Tuning a minibinder against a PVC group protein-tyrosine-phosphatase

The surface this binder covered was made of the target's C-terminal helix and tail, together with a neighboring strand, short helices and loops. Exposed hydrophobic side chains lay in the middle, with charged ones around the rim. The target was a protein-tyrosine-phosphatase from the PVC group of bacteria, possibly one domain of a longer protein.

Target sequence: MPKKRILFLCTGNVCRSPMAEYLLRDRLGRDSGWDVESAGLSTCNGMPASGAAIIALRELNIDMKAHLSRPVSRELVDSASLIVVMTASHLTQLRAMYPLVVEKSFLLKSFTPNGRGGDVEDPIGASVEVYCGIRDEIEEALPELISFVKSLESE

Starting binder, 86 residues: GETEEEKKKRKKKQRKKFLKIAEKQLGRSDPNESEEMRKALELFKKSKDKDPEELLKKLREYRSDFPEGLLHQFLSILILYIKLQL

Modelled complex:
Amino acid sequence: MPKKRILFLCTGNVCRSPMAEYLLRDRLGRDSGWDVESAGLSTCNGMPASGAAIIALRELNIDMKAHLSRPVSRELVDSASLIVVMTASHLTQLRAMYPLVVEKSFLLKSFTPNGRGGDVEDPIGASVEVYCGIRDEIEEALPELISFVKSLESE
Amino acid sequence: GETEEEKKKRKKKQRKKFLKIAEKQLGRSDPNESEEMRKALELFKKSKDKDPEELLKKLREYRSDFPEGLLHQFLSILILYIKLQL
Repeated sequence: MPKKRILFLCTGNVCRSPMAEYLLRDRLGRDSGWDVESAGLSTCNGMPASGAAIIALRELNIDMKAHLSRPVSRELVDSASLIVVMTASHLTQLRAMYPLVVEKSFLLKSFTPNGRGGDVEDPIGASVEVYCGIRDEIEEALPELISFVKSLESE
Repeated sequence: GETEEEKKKRKKKQRKKFLKIAEKQLGRSDPNESEEMRKALELFKKSKDKDPEELLKKLREYRSDFPEGLLHQFLSILILYIKLQL
């Protein structure tokens, strides 16, 4: 069976979605049944992760310096088993662009302990401390997201 | 490869994990959302050994009444699980 794929999306693919990608990949480990990837709804290829995002993940001993941005594409959304976005606006935009993903696209914070959702706001132009707060918001959703993706595994 | 007995045991374990996640989501909803989510989960549980395509049709019809919000997401979780087991 090919590996299942989770795709994180934000606008630029230089802070929120790559932080989620690297955090989840680290937590799942190399031998998971999942490939973890990210892309952006409005971006271009080849932009590095923001310096503040790199610093924020380095505090957790996660090196994201190899990350390069890429735009979302039909190929990426079609191959994804699960798509997770950072804001309600992202979800609306994604589903307008690719209506068939409605059944596999979810808001990240719907996986937090309160389960009510909310947005992971764009930290553009903010301090490293704000980026660390965004990282912590993403991490809050990961235990339940991990449980969910593991419940979807097949062999 | 995997034997039929091992496959059956693995799928039972996967379903048990999924049901725990679904029950946890149900416990976080308010009373109105909880009632509809409980109905959806019972439909899912009762249809386990029946036609999964018919179950998908029923869940999609149910979800069409809830274009967004927690119930929409809950129904989408059930639908995605079924699709990925096919």

The binder faced the target mainly with its first and fourth helices. All structures and binding changes described here were computed, and none was measured. Each round made one or more replacements in the best binder so far, called the reference, and was compared with it.

Round 1 tried Ile21Phe in the binder's first helix, where isoleucine rested on the target's Ser147 and Phe148. The predicted effect was strongly positive, and this became the reference. The ring kept both partners and reached Ser151, probably covering the target's helix more fully than the shorter side chain could.

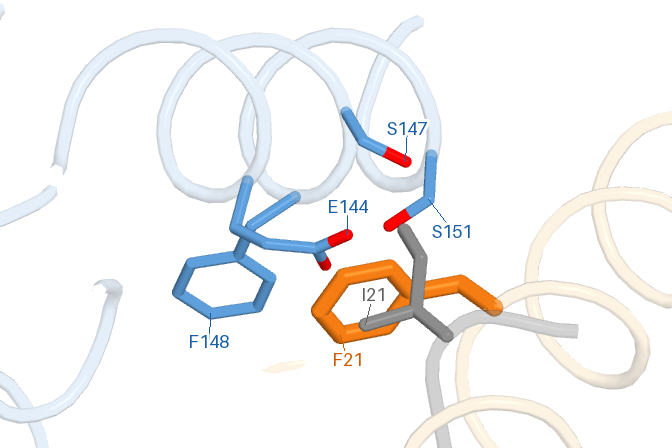
Ile21Phe beside the target's Ser147, Phe148 and Ser151, with the old side chain gray, the new one orange and target residues blue. The close-ups each come from a single predicted structure, whose polar contacts are dashed; the text counts only contacts that most of the models share.

Round 2 made Phe18Trp one turn away, at a residue lying against the target's Leu152. The calculation strongly disfavored it. Tryptophan touched Ser151 instead, and the binder's Glu33 lost its salt bridge to the target's Arg116. The larger ring may have fitted poorly and shifted the binder.

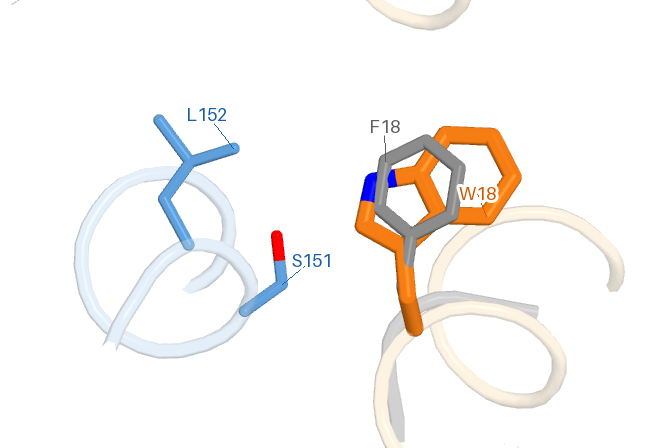
Phe18Trp with the target's Ser151 and Leu152.

In round 3, Leu70Asn changed a fourth-helix residue that only grazed the target's Gly115 and Arg116. It was predicted to be tolerated, without gain, so leucine stayed. Asparagine hydrogen-bonded to the Gly115 backbone, perhaps offsetting the loss of the binder's Glu33 salt bridge.

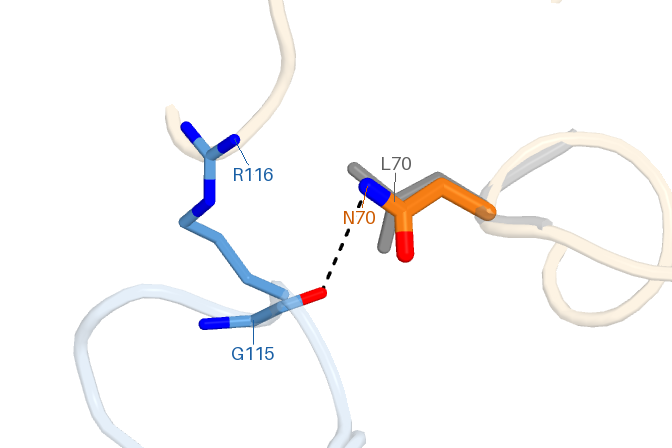
Leu70Asn near the target's Gly115 and Arg116.

Round 4 brought Arg60Ile to the third helix, where arginine formed a salt bridge with the target's Glu103. This was expected to reduce affinity and was dropped. Isoleucine found no lasting partner, suggesting that the position needed reach and positive charge.

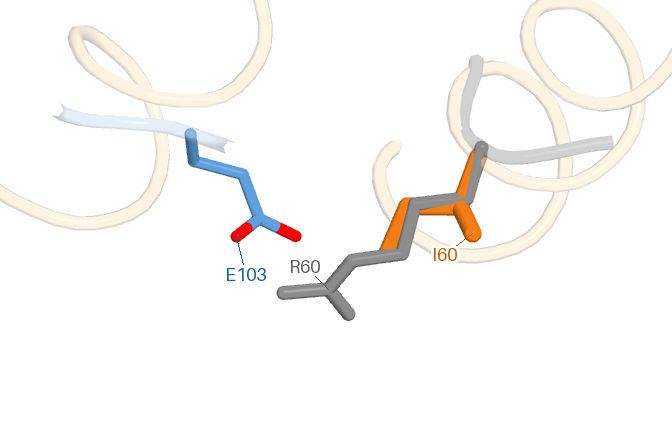
Arg60Ile and the target's Glu103.

Round 5 tested Gln73Phe in the fourth helix. Glutamine had leaned on the target's Phe106 and hydrogen-bonded to Ser110. The replacement was predicted to be advantageous and joined the reference. Phenylalanine sat against Phe106, Ser110 and Phe111, and nestling among aromatic rings was apparently worth more than the hydrogen bond.

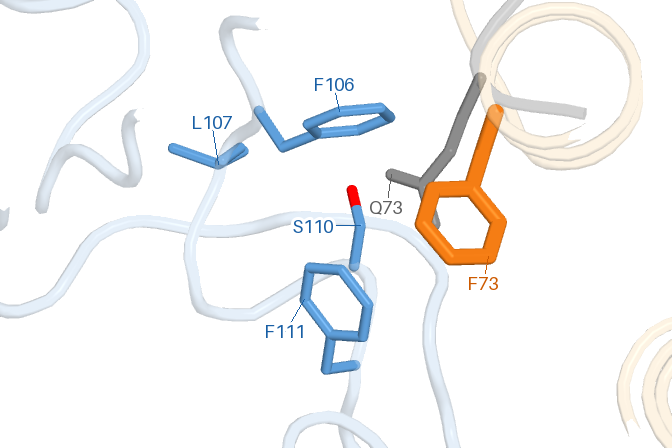
Gln73Phe among the target's Phe106, Leu107, Ser110 and Phe111.

Round 6 combined Gln14Met, Leu70Trp and Tyr81Phe. On the target, Gln14 had hydrogen-bonded to the backbone of Leu152 and Glu153, Leu70 had brushed Gly115 and Arg116, and Tyr81 had touched Leu152. The predicted effect was negative, and the set was discarded. Methionine lay along Glu153 and Ser154 without hydrogen bonds, tryptophan settled on Gly115 and Arg116, and phenylalanine kept Leu152. These contacts did not single out a cause.

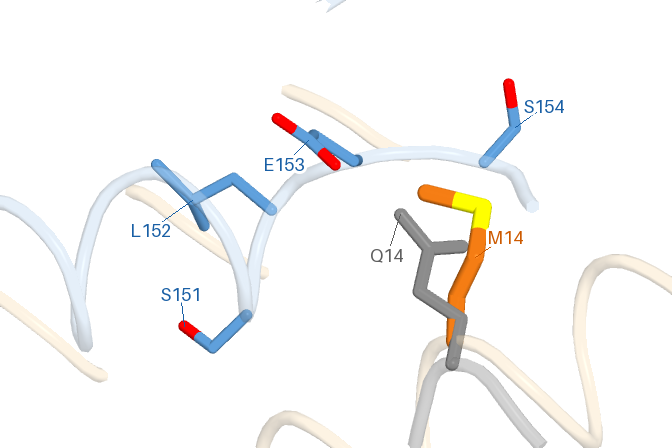
Gln14Met beside the target's Ser151 through Ser154.

Round 7 introduced Phe73Arg, Lys83Phe and Leu84Glu, all in the fourth helix. Phe73 had occupied the target's aromatic patch, Lys83 had paired with its Glu103, and Leu84 had covered its Leu152. The combination was predicted to be severely damaging. Arg73 and Glu84 formed salt bridges with the target's Glu144 and Lys4, respectively, but gave up Phe106 and Leu152, while Phe83 hardly reached Glu103. The new charge pairs probably could not repay the lost packing and the old salt bridge.

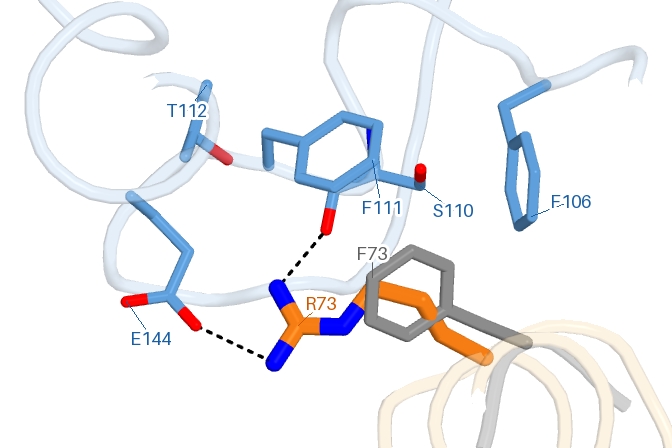
Phe73Arg with the target's Phe106, Ser110, Phe111 and Glu144.

Round 8 made Gln14Phe alone, at the first-helix glutamine bonded to the backbone of the target's tail. The predicted effect was neutral, and the reference stood. The ring rested on Glu153, so packing seemed able to stand in for hydrogen bonds here.

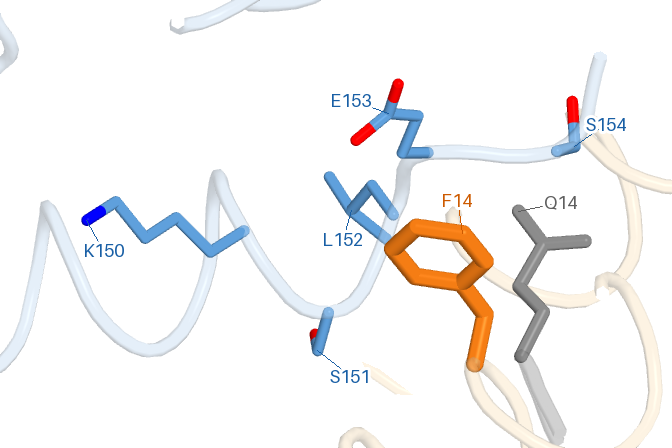
Gln14Phe alongside the target's Lys150 through Ser154.

Round 9 grouped Ser29Ala, Leu43Ile and Ser76Asn. Ser29, in a loop, had skimmed the target's Arg116, Leu43 in the second helix had no regular partner, and Ser76 in the fourth had touched the target's Phe106. The calculation favored the trio, which became the reference. Asn76 kept Phe106 and added a hydrogen bond to the target's Val102 backbone, while Ala29 and Ile43 made no stable target contact. That bond was a plausible contributor, but no replacement was tested separately.

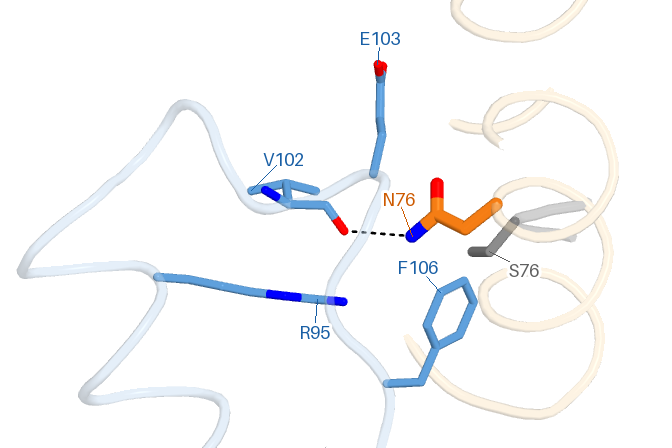
Ser76Asn near the target's Arg95, Val102, Glu103 and Phe106.

Round 10 applied Ile77Glu, Ile79Phe and Leu84Val to the fourth helix. Ile77 had sat among the target's Phe106, Phe111 and Phe148, with Ile79 against Glu103 and Leu84 against Leu152. The variant was expected to reduce affinity sharply. No reliable bound arrangement emerged, so new contacts could not be read. Burying a carboxylate among phenylalanines is usually costly, though the other replacements may have shared the blame.

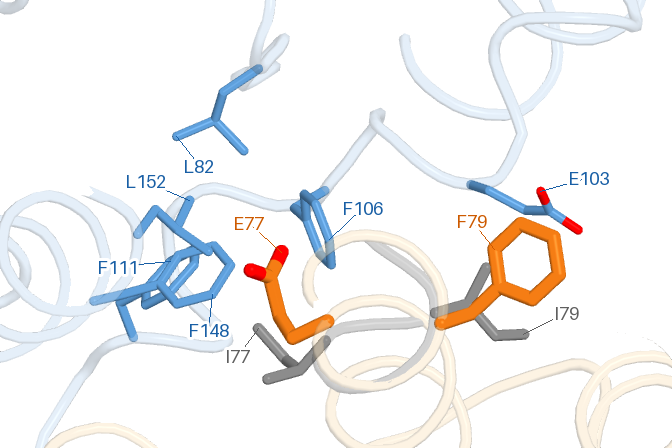
Ile77Glu and Ile79Phe laid onto the reference pose, with the target's Glu103, Phe106, Phe111 and Phe148.

Round 11 returned to Gln14Phe in the updated reference, where glutamine bonded to the target's Glu153 backbone. It was again predicted to be tolerated and was not adopted. The ring spread over Ser151, Leu152 and Glu153, but extra coverage at this edge apparently only balanced the lost bond.

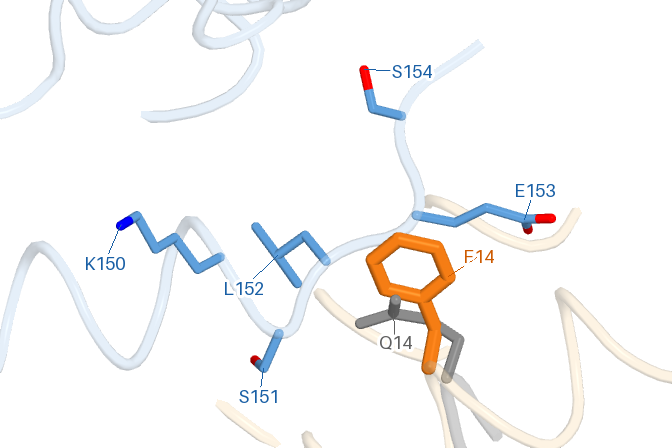
Gln14Phe with the target's Ser151, Leu152 and Glu153.

Round 12 joined Gln14Glu, Lys24Ala and Lys83Phe. Gln14 had held the target's Glu153 backbone, while Lys24 and Lys83 had formed salt bridges with its Glu144 and Glu103. The calculation disfavored the set. Glu14 moved to Ser154 and the Glu155 backbone, and Ala24 and Phe83 lost touch with the target. Removing positive charge and adding negative charge likely suited this acidic rim poorly.

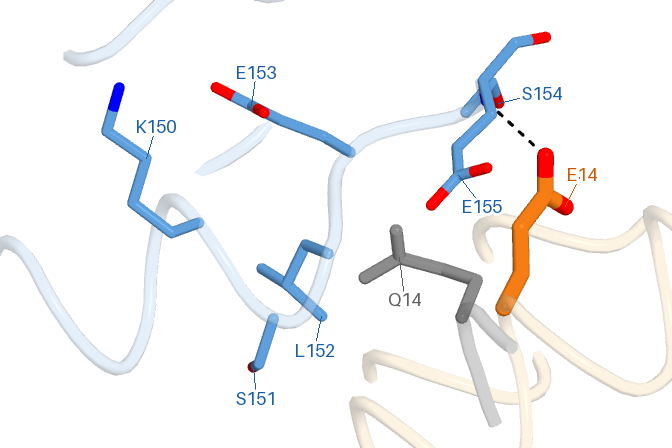
Gln14Glu beside the target's Lys150 through Glu155.

In round 13, Gln25Arg altered a first-helix residue hydrogen-bonded to the target's Glu144. Expected affinity was essentially unchanged, so glutamine remained. Arginine paired with Glu144 and bonded to the backbone of Ser110 and Gly115, but the binder's Lys24 lost its own bridge to Glu144. One charge pair may simply have displaced another.

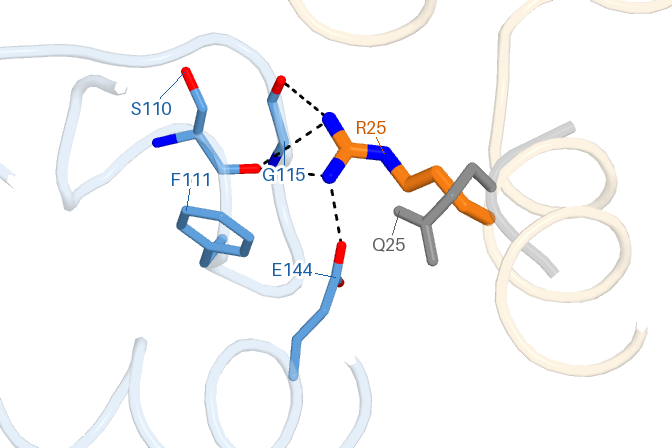
Gln25Arg with the target's Ser110, Phe111, Gly115 and Glu144.

Round 14 tried Gln14Asn, Asp30Tyr and Arg63Tyr. On the target, Gln14 had bonded to the Glu153 backbone, loop residue Asp30 had lightly touched Arg116, and third-helix Arg63 had paired with Glu103. The predicted effect was strongly negative. The model could not place the binder with confidence, leaving the cause open, although losing a partner for Glu103 may have mattered.

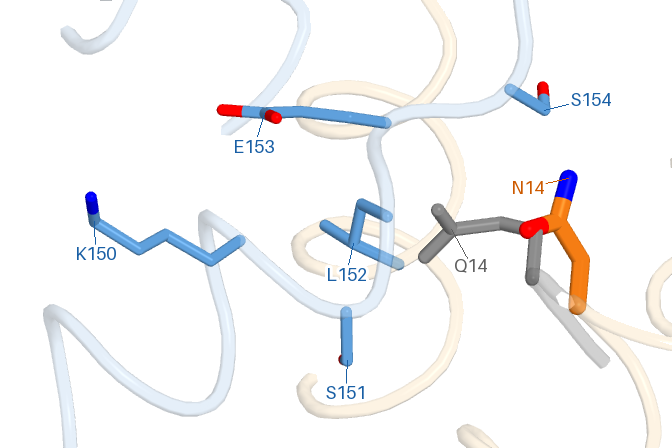
Gln14Asn laid onto the reference pose, beside the target's Lys150 through Ser154.

Round 15 combined Phe21Leu, Arg28Tyr and Arg60His. Phe21 had covered the target's Ser147 and Phe148, Arg28 had bonded to its Ser110 and Thr112 backbone, and Arg60 had paired with its Glu103. Together they were predicted to be highly damaging. Leucine kept the same partners, tyrosine shifted to Pro113, Arg116 and Glu144, and histidine offered Glu103 only a hydrogen bond. A smaller hydrophobic side chain and the loss of both arginines could each have contributed.

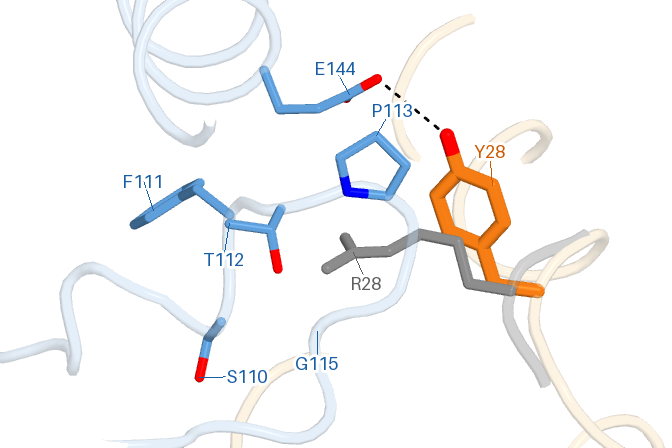
Arg28Tyr with the target's Ser110 through Pro113, Gly115 and Glu144.

Round 16 made Phe18Met, Phe21Leu and Phe73Leu. On the target, these rings had rested respectively on Ser151, on Ser147 and Phe148, and on Phe106, Ser110 and Phe111. The calculation heavily disfavored the variant and found no dependable binding position. All the new side chains were hydrophobic, which suggested that the size or flat shape of at least one ring mattered.

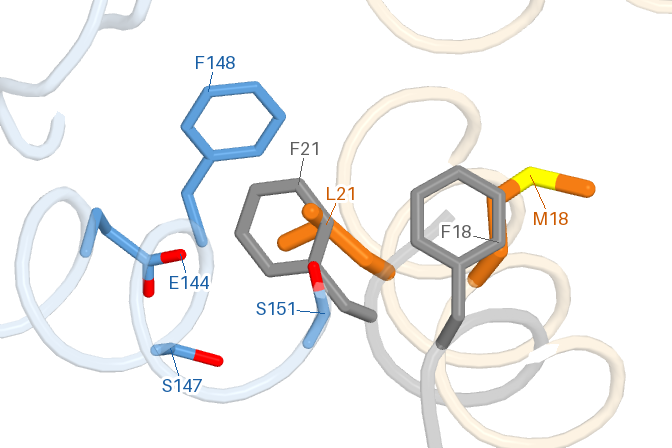
Phe21Leu and Phe18Met with the target's Glu144, Ser147, Phe148 and Ser151.

Round 17 tested Gln85His at the end of the fourth helix, where glutamine had no consistent target contact. It was predicted to be tolerated but no better, and was not kept. Histidine touched the target's Leu152 and bonded to its backbone, perhaps balancing the bonds that the binder's His72 and Asn76 lost.

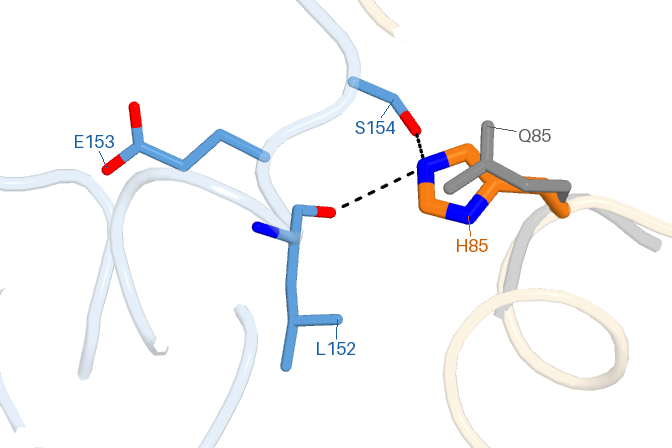
Gln85His near the target's Leu152, Glu153 and Ser154.

The best design overall was the reference from round 9, carrying Ile21Phe, Ser29Ala, Leu43Ile, Gln73Phe and Ser76Asn. Its interface was modelled with confidence, and the calculation strongly favored it over the starting binder.

Final sequence: GETEEEKKKRKKKQRKKFLKFAEKQLGRADPNESEEMRKALEIFKKSKDKDPEELLKKLREYRSDFPEGLLHFFLNILILYIKLQL

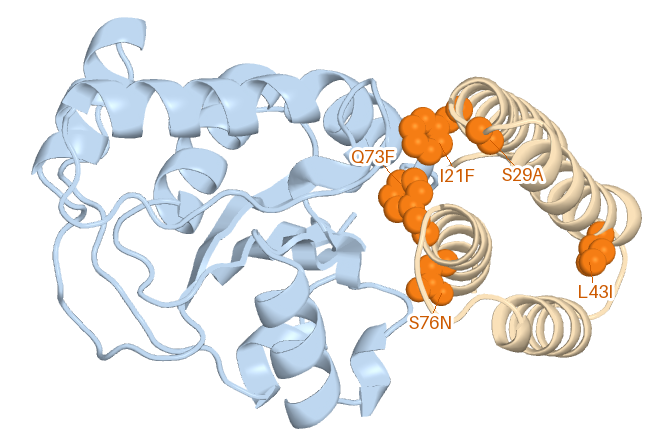
The whole final complex, with the target pale blue, the binder pale orange and side chains that differ from the start as orange spheres.

For this target, the predictions favored a hydrophobic center built on aromatic rings. The best-supported choices were phenylalanine at binder position 21, over the target's Ser147 and Phe148, and at 73, against its Phe106 and Phe111. Binder position 18 preferred phenylalanine to tryptophan. The binder's Ile77, Leu80, Tyr81 and Leu84 completed the cover over the target's phenylalanines and Leu152, while Asn76, gained as part of a group, added a backbone hydrogen bond.

Around that center, the predictions favored long, positive side chains: the binder's Arg60, Arg63 and Lys83 facing the target's Glu103, and Lys24 facing its Glu144. Only Arg60 was tested alone. Added contacts at binder positions 14, 25, 70 and 85 brought no predicted gain. The changes to avoid, judging mostly from combined replacements, were putting charge into the hydrophobic center, trading its rings for smaller side chains, and stripping positive partners from the acidic rim.